# A helical minibinder against a Halieaceae DUF2188 domain-containing protein

Target sequence: MTDVYVVRNQLGHYWGKGKAWADGSDPRSVARFRHEDEAVNTLFELSSRDIELRGEVLAVTLSERGEPQVTPSDHPLPQEPEEDDEDAAAASGEDALSS

Starting binder, 94 residues: QRRRKRRERERREMRRRIRRLFRNFRKLRKEFQQGGDLEEFKEYLNRQKQQLERYIKKRKKKKGGKSRSLRRLKLYLKIVKNMLKEVEEYIDQQ

This is the structural model for those sequences.
């Protein structure tokens, strides 16, 4: 019943926990957000680094194992060199878990 | 107190994200000033503004819409609006 939020780009890739785009073949690699506004924050921060990004925030249902039910993309992932570590902070969807 | 330390960490994180956003927009502005199309950059900023406005309005209509991430969205919108004003003034002076 409870939805989580993920960020998907124009290639059908999902923003991943590894601070990189993932094709969705392994749902565990997809960053998920409990609150929509945090996912929107993340999308906007990503867009500030890439004027060509056409992304969206999606609500997806968790599986019985607690994994987001996403559709894998057919588009291949580009080879990603490592970038500035400071940009990676935008990829964390779990900062709201502090209690 | 743990609550005070948690709030302090959250403020530092917010400032860090805000500084990063400024850096990113200044980099984009420089790229467009040096060989890009400033009208294209203006259109990009308008798209970001409209997206942020839409989500902020949607969140405000829900009960319990107060959160650190909503406050951050509002700060992001202010940054985008200021940058858009800057770009518009520059274009108008050409």
């Amino acid at each position: 019943m409870t939805d989580v939020y993920v960020v998907r780009n124009q290639l059908g890739h999902y923003w991943g926990k590894g601070k990189a785009w993932a094709d969705g073949s392994d749902p565990r690699s997809v960053a998920r957000f409990r609150h929509e506004d945090e996912a929107v924050n993340t999308l906007f921060e990503l867009s500030s680094r890439d004027i060509e990004l056409r992304g969206e925030v999606l609500a997806v249902t968790l599986s019985e194992r607690g994994e987001p039910q996403v559709t894998p993309s057919d588009h291949p992932l580009p080879q990603e060199p490592e970038e500035d570590d400071e940009d990676a902070a935008a990829a964390s969807g779990e900062d709201a878990l502090s209690s | 107190q743990r609550r005070r330390k948690r709030r302090e960490r959250e403020r530092r994180e917010m400032r860090r994200r805000i500084r990063r956003l400024f850096r990113n927009f200044r980099k984009l502005r420089k790229e467009f000033q040096q060989g890009g199309d400033l009208e294209e950059f203006k259109e990009y900023l308008n798209r970001q503004k409209q997206q942020l406005e839409r989500y902020i309005k949607k969140r405000k209509k829900k009960k319990g819409g107060k959160s650190r991430s909503l406050r951050r969205l509002k700060l992001y919108l202010k940054i985008v609006k200021n940058m858009l004003k800057e770009v518009e003034e520059y274009i108008d002076q050409q």

The site was a target helix spanning Glu36 to Arg49, together with the loop after it. The helix offered acidic side chains at Glu36, Asp37, Glu38 and Glu45 and an aromatic surface at Phe44, while the loop presented Ile51 and Arg54. All three binder helices touched this site.

Every structure here was predicted, and every verdict on binding came from scoring those models, with nothing measured. Each variant carried several edits to the binder and was compared with the incumbent, the best design up to that point.

## Along the target helix

The first variant combined p.Arg17Asn, p.Arg68His and p.Tyr76His, and the predicted effect was negative. Binder Arg17 had formed a salt bridge with target Glu45, which asparagine only grazed. Binder Tyr76 had lain against target Asn41, Phe44 and Glu45, hydrogen-bonding to the last, whereas histidine reached only Phe44. With position 68 making no lasting contact, the loosened hold on Glu45 seemed the likelier cause.

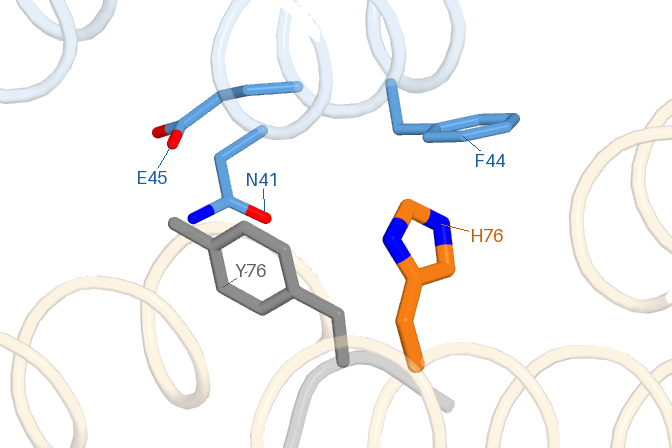
The p.Tyr76His edit beside target Asn41, Phe44 and Glu45, with the old side chain gray, the new one orange and target residues blue. Each close-up shows one of several predicted models, with close polar atoms joined by dashes; the text goes by what most predictions agree on, which may be fewer bonds.

Next came p.Tyr44Thr, p.Arg59Leu and p.Arg72Asn, with a negative predicted effect. Threonine still touched target Ile51 but lacked tyrosine's hydrogen bond to the Ser47 backbone. Replacing the arginines removed salt bridges to target Asp37 and Glu38, plausibly a cost on so acidic a surface.

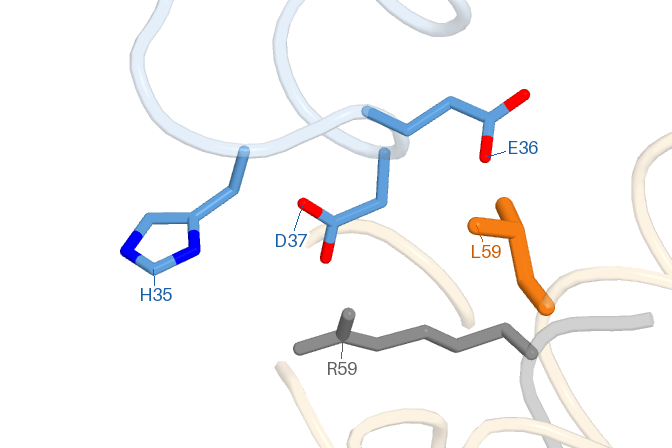
The p.Arg59Leu edit near target Glu36 and Asp37.

For p.Arg17Lys with p.Gln48Asn, the predicted effect was strongly negative. The original residues had met target Glu45 and Phe44, respectively. Both edits were chemically conservative, yet the binder could not be placed reliably, so no new contacts could explain the result.

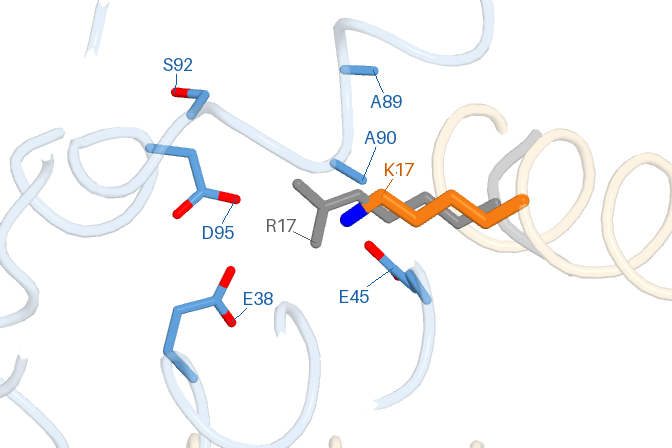
The p.Arg17Lys edit near target Glu38 and Glu45, overlaid on the incumbent's pose.

Pairing p.Arg20Tyr with p.Arg72Gln had a large negative predicted effect and left the docking uncertain. Binder Arg20 had made no lasting contact, but Arg72 had paired with target Glu38. Losing two positive charges may have lessened the attraction to the acidic helix.

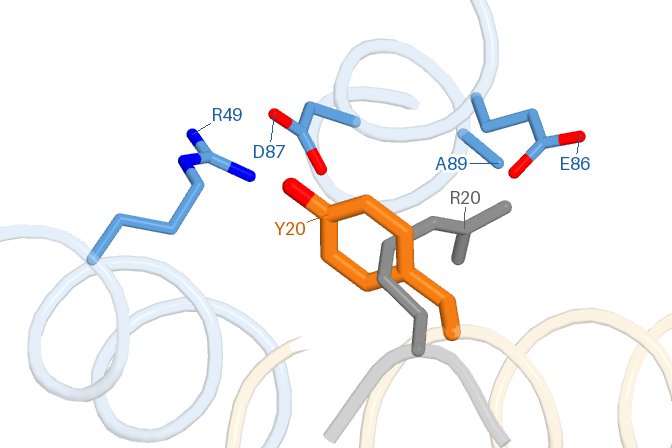
The p.Arg20Tyr edit near target Arg49 and Glu86, overlaid on the incumbent's pose.

The edits p.Arg17His, p.Leu21Met and p.Leu73Thr were sharply negative in predicted effect. They altered the binder's partners for target Glu45, Phe44, and the Val40–Asn41 pair. No dependable arrangement emerged, and blame could not be divided.

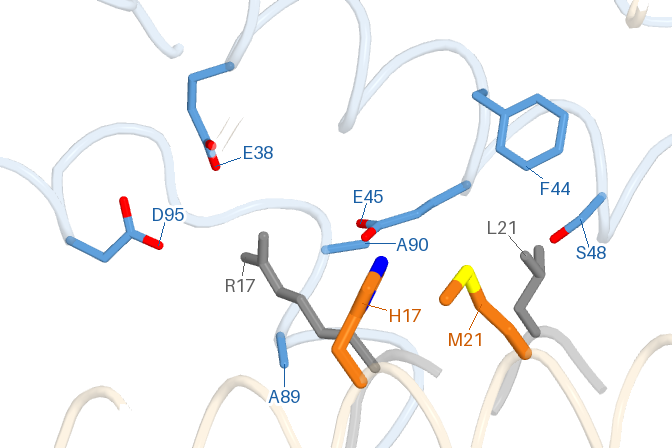
The p.Arg17His and p.Leu21Met edits near target Phe44, Glu45 and Ser48, overlaid on the incumbent's pose.

## Where the helix meets the loop

With p.Asn24Ser and p.Tyr44Leu, the predicted effect was heavily negative. Binder Asn24 had hydrogen-bonded to target Ser48, and Tyr44 to the Ser47 backbone. Serine is shorter and leucine's side chain cannot hydrogen-bond, so both anchors may have gone, though the model was too uncertain to tell.

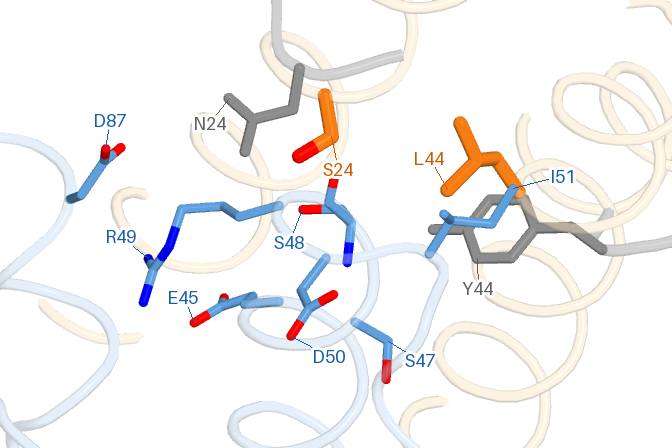
The p.Tyr44Leu and p.Asn24Ser edits near target Ser47, Ser48 and Ile51, overlaid on the incumbent's pose.

A variant carrying p.Tyr44His, p.Arg47Tyr and p.Gln48Asn had a positive predicted effect and became the incumbent. The binder shifted, and His44 hydrogen-bonded to target Arg54 and the backbone of Ser47, Asp50 and Ile51, where tyrosine had bonded only to Ser47. Binder Arg47 had sat near the like-charged target Arg54, whereas tyrosine rested against that residue and bonded to the Gly55 backbone. Binder Asn48 kept its contact with target Phe44 and added a bond to Ser47.

Relieved repulsion and a richer polar network probably both helped. Because p.Gln48Asn had also appeared in a much poorer variant, its value could not be judged apart from its companions.

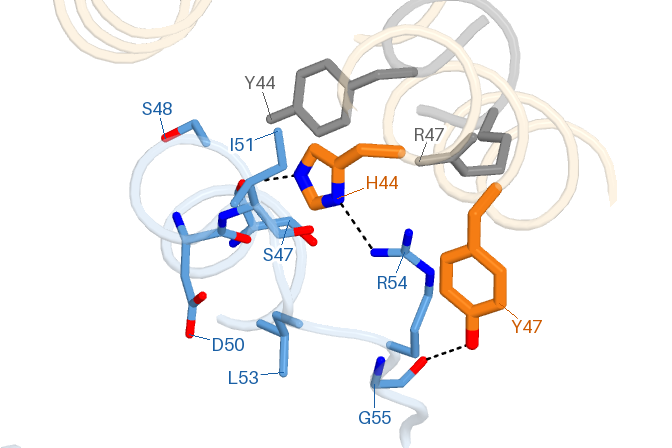
The p.Tyr44His and p.Arg47Tyr edits among target Ser47, Asp50, Ile51, Arg54 and Gly55.

## Around target Val40 and Phe44

Against this incumbent, p.Arg59Tyr with p.Leu73Ala gave a negative predicted effect. Tyrosine exchanged the salt bridge to target Asp37 for a hydrogen bond to Glu36, and alanine gave up leucine's faint contact with Val40 and Asn41. As with Leu59 earlier, a neutral residue seemed a poor substitute for the binder's arginine.

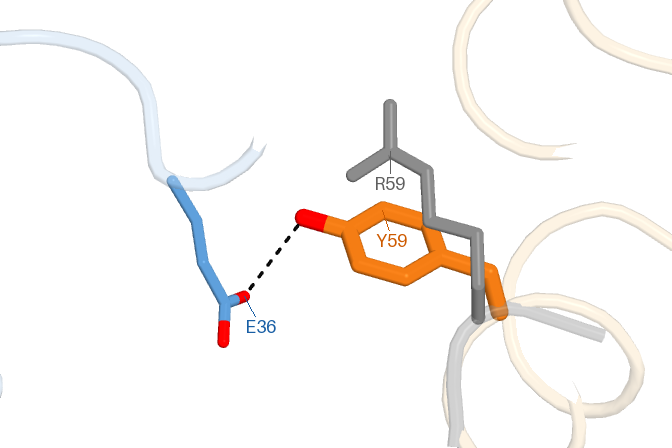
The p.Arg59Tyr edit beside target Glu36, with the incumbent overlaid on the variant's pose.

The predicted effect of p.Phe32Tyr, p.Gln51Arg and p.Leu52Phe was strongly negative. Binder position 32 still met target Ile51, but Arg51 lost glutamine's contact with Phe44 and its bond to the Gly55 backbone. Binder Phe52 spread from target Phe44 onto Val40 and Leu43, and its bulk may have driven the accompanying shift in pose.

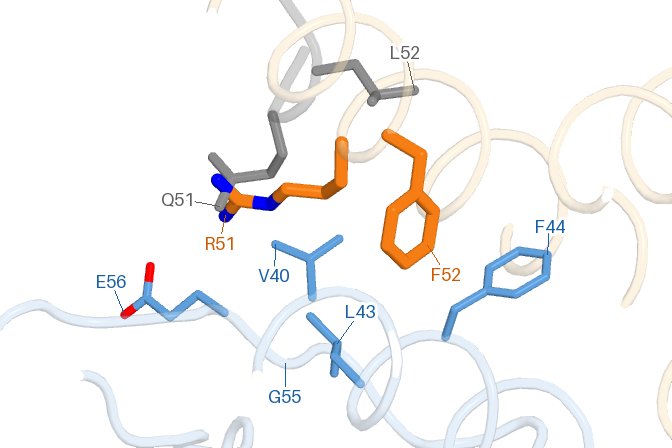
The p.Gln51Arg and p.Leu52Phe edits near target Val40, Leu43, Phe44 and Gly55.

Combining p.Phe41Leu and p.Gln51Leu was about neutral in the prediction. Binder Leu41 preserved the contact with target Ile51, while Leu51 traded Phe44 and the Gly55 bond for Leu43. That hydrogen bond therefore appeared dispensable.

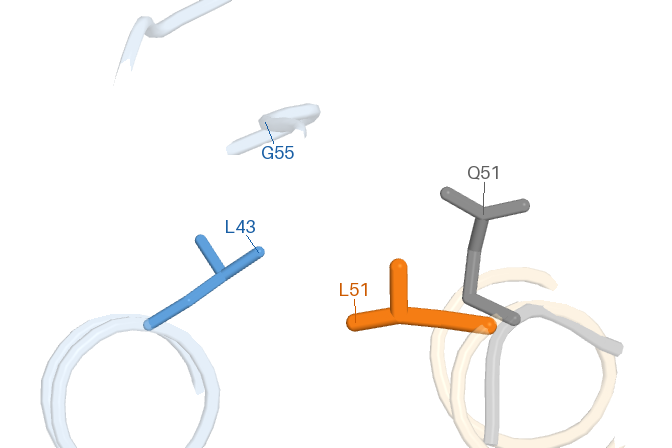
The p.Gln51Leu edit near target Leu43 and Gly55, with the incumbent overlaid on the variant's pose.

## The flanks of the site

A large negative predicted effect followed p.Leu21Asn and p.Tyr47Glu. Binder position 21 moved from target Ser48 to Phe44 and Glu45, gaining a backbone hydrogen bond. Glutamate hardly reached target Arg54 despite their opposite charges, and tyrosine's bond to Gly55 vanished. Binder His44 also lost its bonds to target Asp50 and Arg54, suggesting that the aromatic neighbor had supported that network.

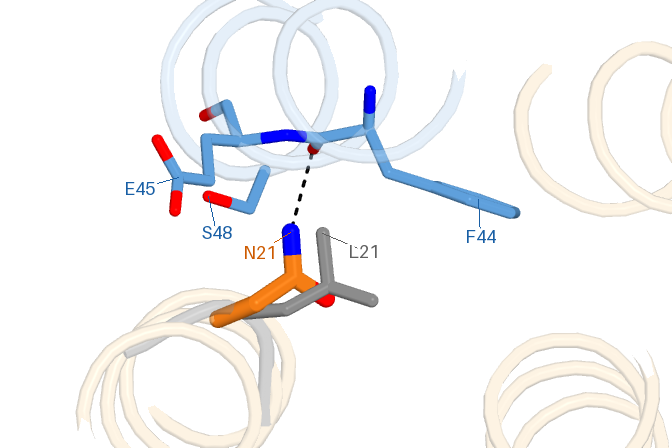
The p.Leu21Asn edit near target Phe44, Glu45 and Ser48, with the incumbent overlaid on the variant's pose.

For p.Lys5Arg and p.Glu43Asp, the predicted effect was essentially neutral. Both preserved charge at the periphery: binder position 5 had no stable partner, and position 43 only brushed target Arg54 before and after.

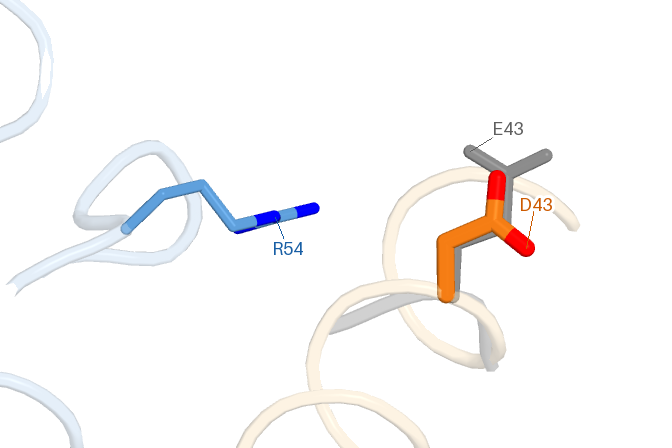
The p.Glu43Asp edit beside target Arg54.

The set p.Asn48Ile, p.Leu52Val and p.Lys58Arg came out negative in predicted effect. Isoleucine touched target Phe44 and Ser47 but could not supply asparagine's hydrogen bond, a possible source of the decline. Valine still met target Phe44, and arginine retained the salt bridge to Glu36.

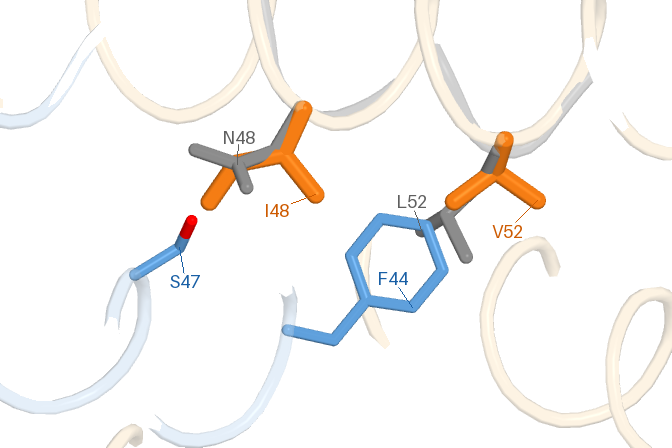
The p.Asn48Ile and p.Leu52Val edits against target Phe44 and Ser47.

Together, p.Phe32Leu, p.Leu52Met and p.Tyr55Met had little predicted effect either way. Binder Leu32 and Met52 maintained the contacts with target Ile51 and Phe44. Binder Met55 kept target Val40 while giving up Phe44 and Val57. Nonpolar replacements apparently sufficed here, perhaps aided by a new salt bridge from binder Arg20 to target Glu45.

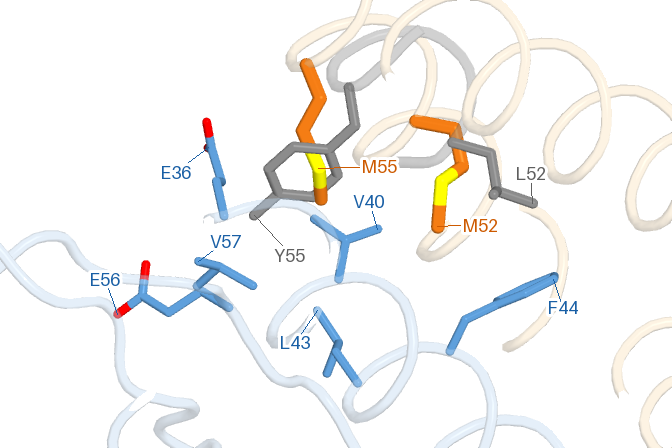
The p.Tyr55Met and p.Leu52Met edits near target Val40, Phe44 and Val57.

The prediction for p.Leu21Pro, p.Phe25Met and p.Glu43Gly was a negative effect. Proline met target Glu45 instead of Ser48, methionine stayed on Ser48, and position 43 remained marginal. Binder Arg17 lost its bridge to target Glu45, although Arg20 gained one. Proline and glycine both tend to destabilize helices, which may have mattered more than these exchanges.

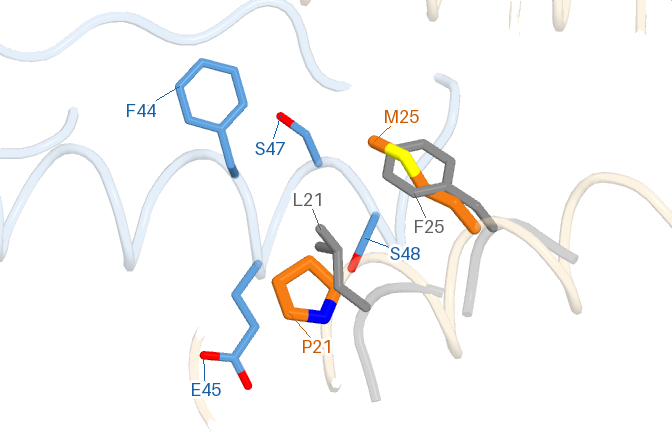
The p.Leu21Pro and p.Phe25Met edits near target Glu45 and Ser48.

## Target Asn41 and the central face

Introducing p.Ser69Ala and p.Leu73Thr produced a positive predicted effect, and both edits passed into the new incumbent. Alanine surrendered serine's hydrogen bond to target Asp37 but stayed against it, and its backbone bonded to Asn41. Threonine also bonded to target Asn41, which leucine had scarcely touched. Satisfying that amide was a plausible benefit, although p.Leu73Thr had earlier belonged to a far poorer variant and was never tested alone.

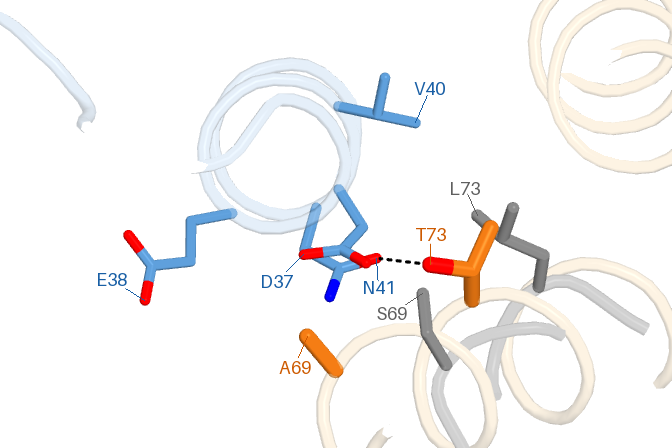
The p.Ser69Ala and p.Leu73Thr edits near target Asp37, Val40 and Asn41.

With p.Leu28Gln and p.Tyr76Gln, the predicted effect was strongly negative. Binder Gln28 stayed against target Ser48 and added bonds to the backbone there and at Ser47. Binder Gln76 bonded to target Asn41 and touched Phe44 but, like histidine before it, lost Glu45. The extra hydrogen bonds apparently could not replace the larger ring and nonpolar packing.

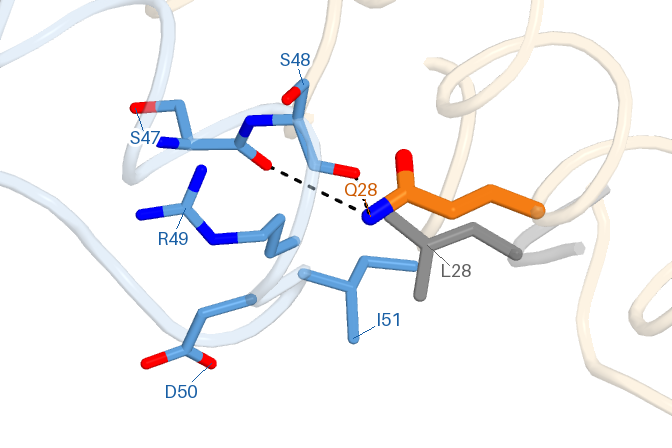
The p.Leu28Gln edit near target Ser47 and Ser48.

The pair p.Leu52Phe and p.Lys58Arg had a large negative predicted effect. Arginine kept the bridge to target Glu36, and phenylalanine added Val40 to leucine's contact with Phe44. Meanwhile, binder Tyr55 and Arg59 lost their polar links to target Asp37. Both Phe52 variants had thus fared badly, consistent with crowding.

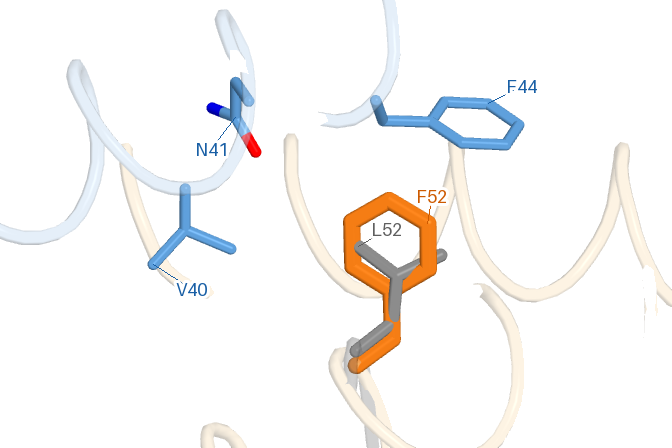
The p.Leu52Phe edit near target Val40, Asn41 and Phe44.

For p.Phe32Met, p.His44Phe and p.Leu52Asn, the predicted effect was severely negative, and no trustworthy complex emerged. Binder Phe32 had covered target Ile51. Phenylalanine could not reproduce histidine's hydrogen bonds to the loop, and asparagine put a polar group where leucine had met target Phe44. Either change could have been costly.

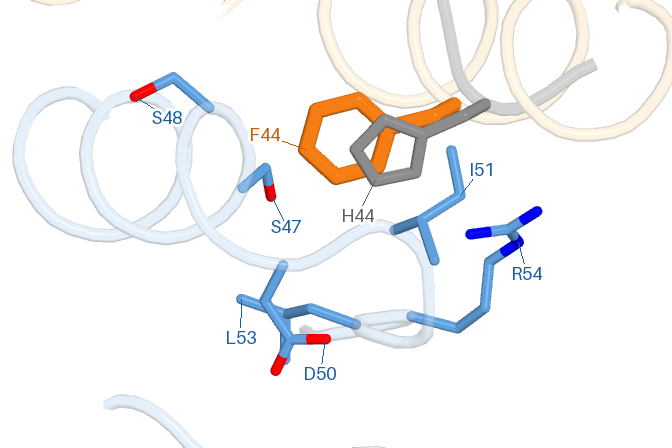
The p.His44Phe edit near target Ser47, Asp50, Ile51 and Arg54, overlaid on the incumbent's pose.

## The whole interface

The best design overall: QRRRKRRERERREMRRRIRRLFRNFRKLRKEFQQGGDLEEFKEHLNYNKQQLERYIKKRKKKKGGKSRALRRTKLYLKIVKNMLKEVEEYIDQQ

It carried p.Tyr44His, p.Arg47Tyr, p.Gln48Asn, p.Ser69Ala and p.Leu73Thr. Its predicted binding was far better than that of the start, and its interface was modelled with confidence.

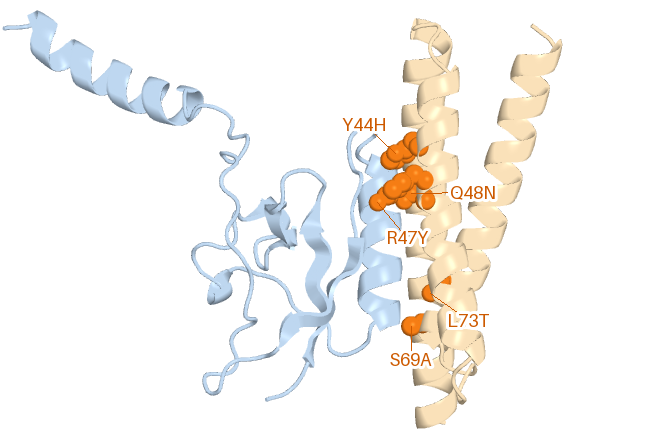
The final complex, with the target pale blue, the binder pale orange and side chains differing from the start as orange spheres.

Although no edit was isolated, the predictions favored a nonpolar center with polar anchors at either end. Around target Phe44 and Ser48, they favored binder Leu21, Phe25, Leu28 and Tyr76, with leucine or methionine at position 52. Target Ile51 accepted phenylalanine or leucine at binder position 32.

Toward the target loop, the models preferred hydrogen-bonding side chains at binder His44 and Asn48, with an uncharged aromatic, Tyr47, against target Arg54. Along the helix, they preferred small residues, binder Ala69 and Thr73, at target Asn41, and positive charges at binder positions 17, 58, 59 and 72 facing the acidic residues.

The changes to avoid, on these predictions, were replacing binder Arg17, Arg59 or Arg72, shrinking Tyr76, making position 44 nonpolar, putting a charge at 47, crowding 52, and placing polar or helix-breaking residues in the nonpolar center.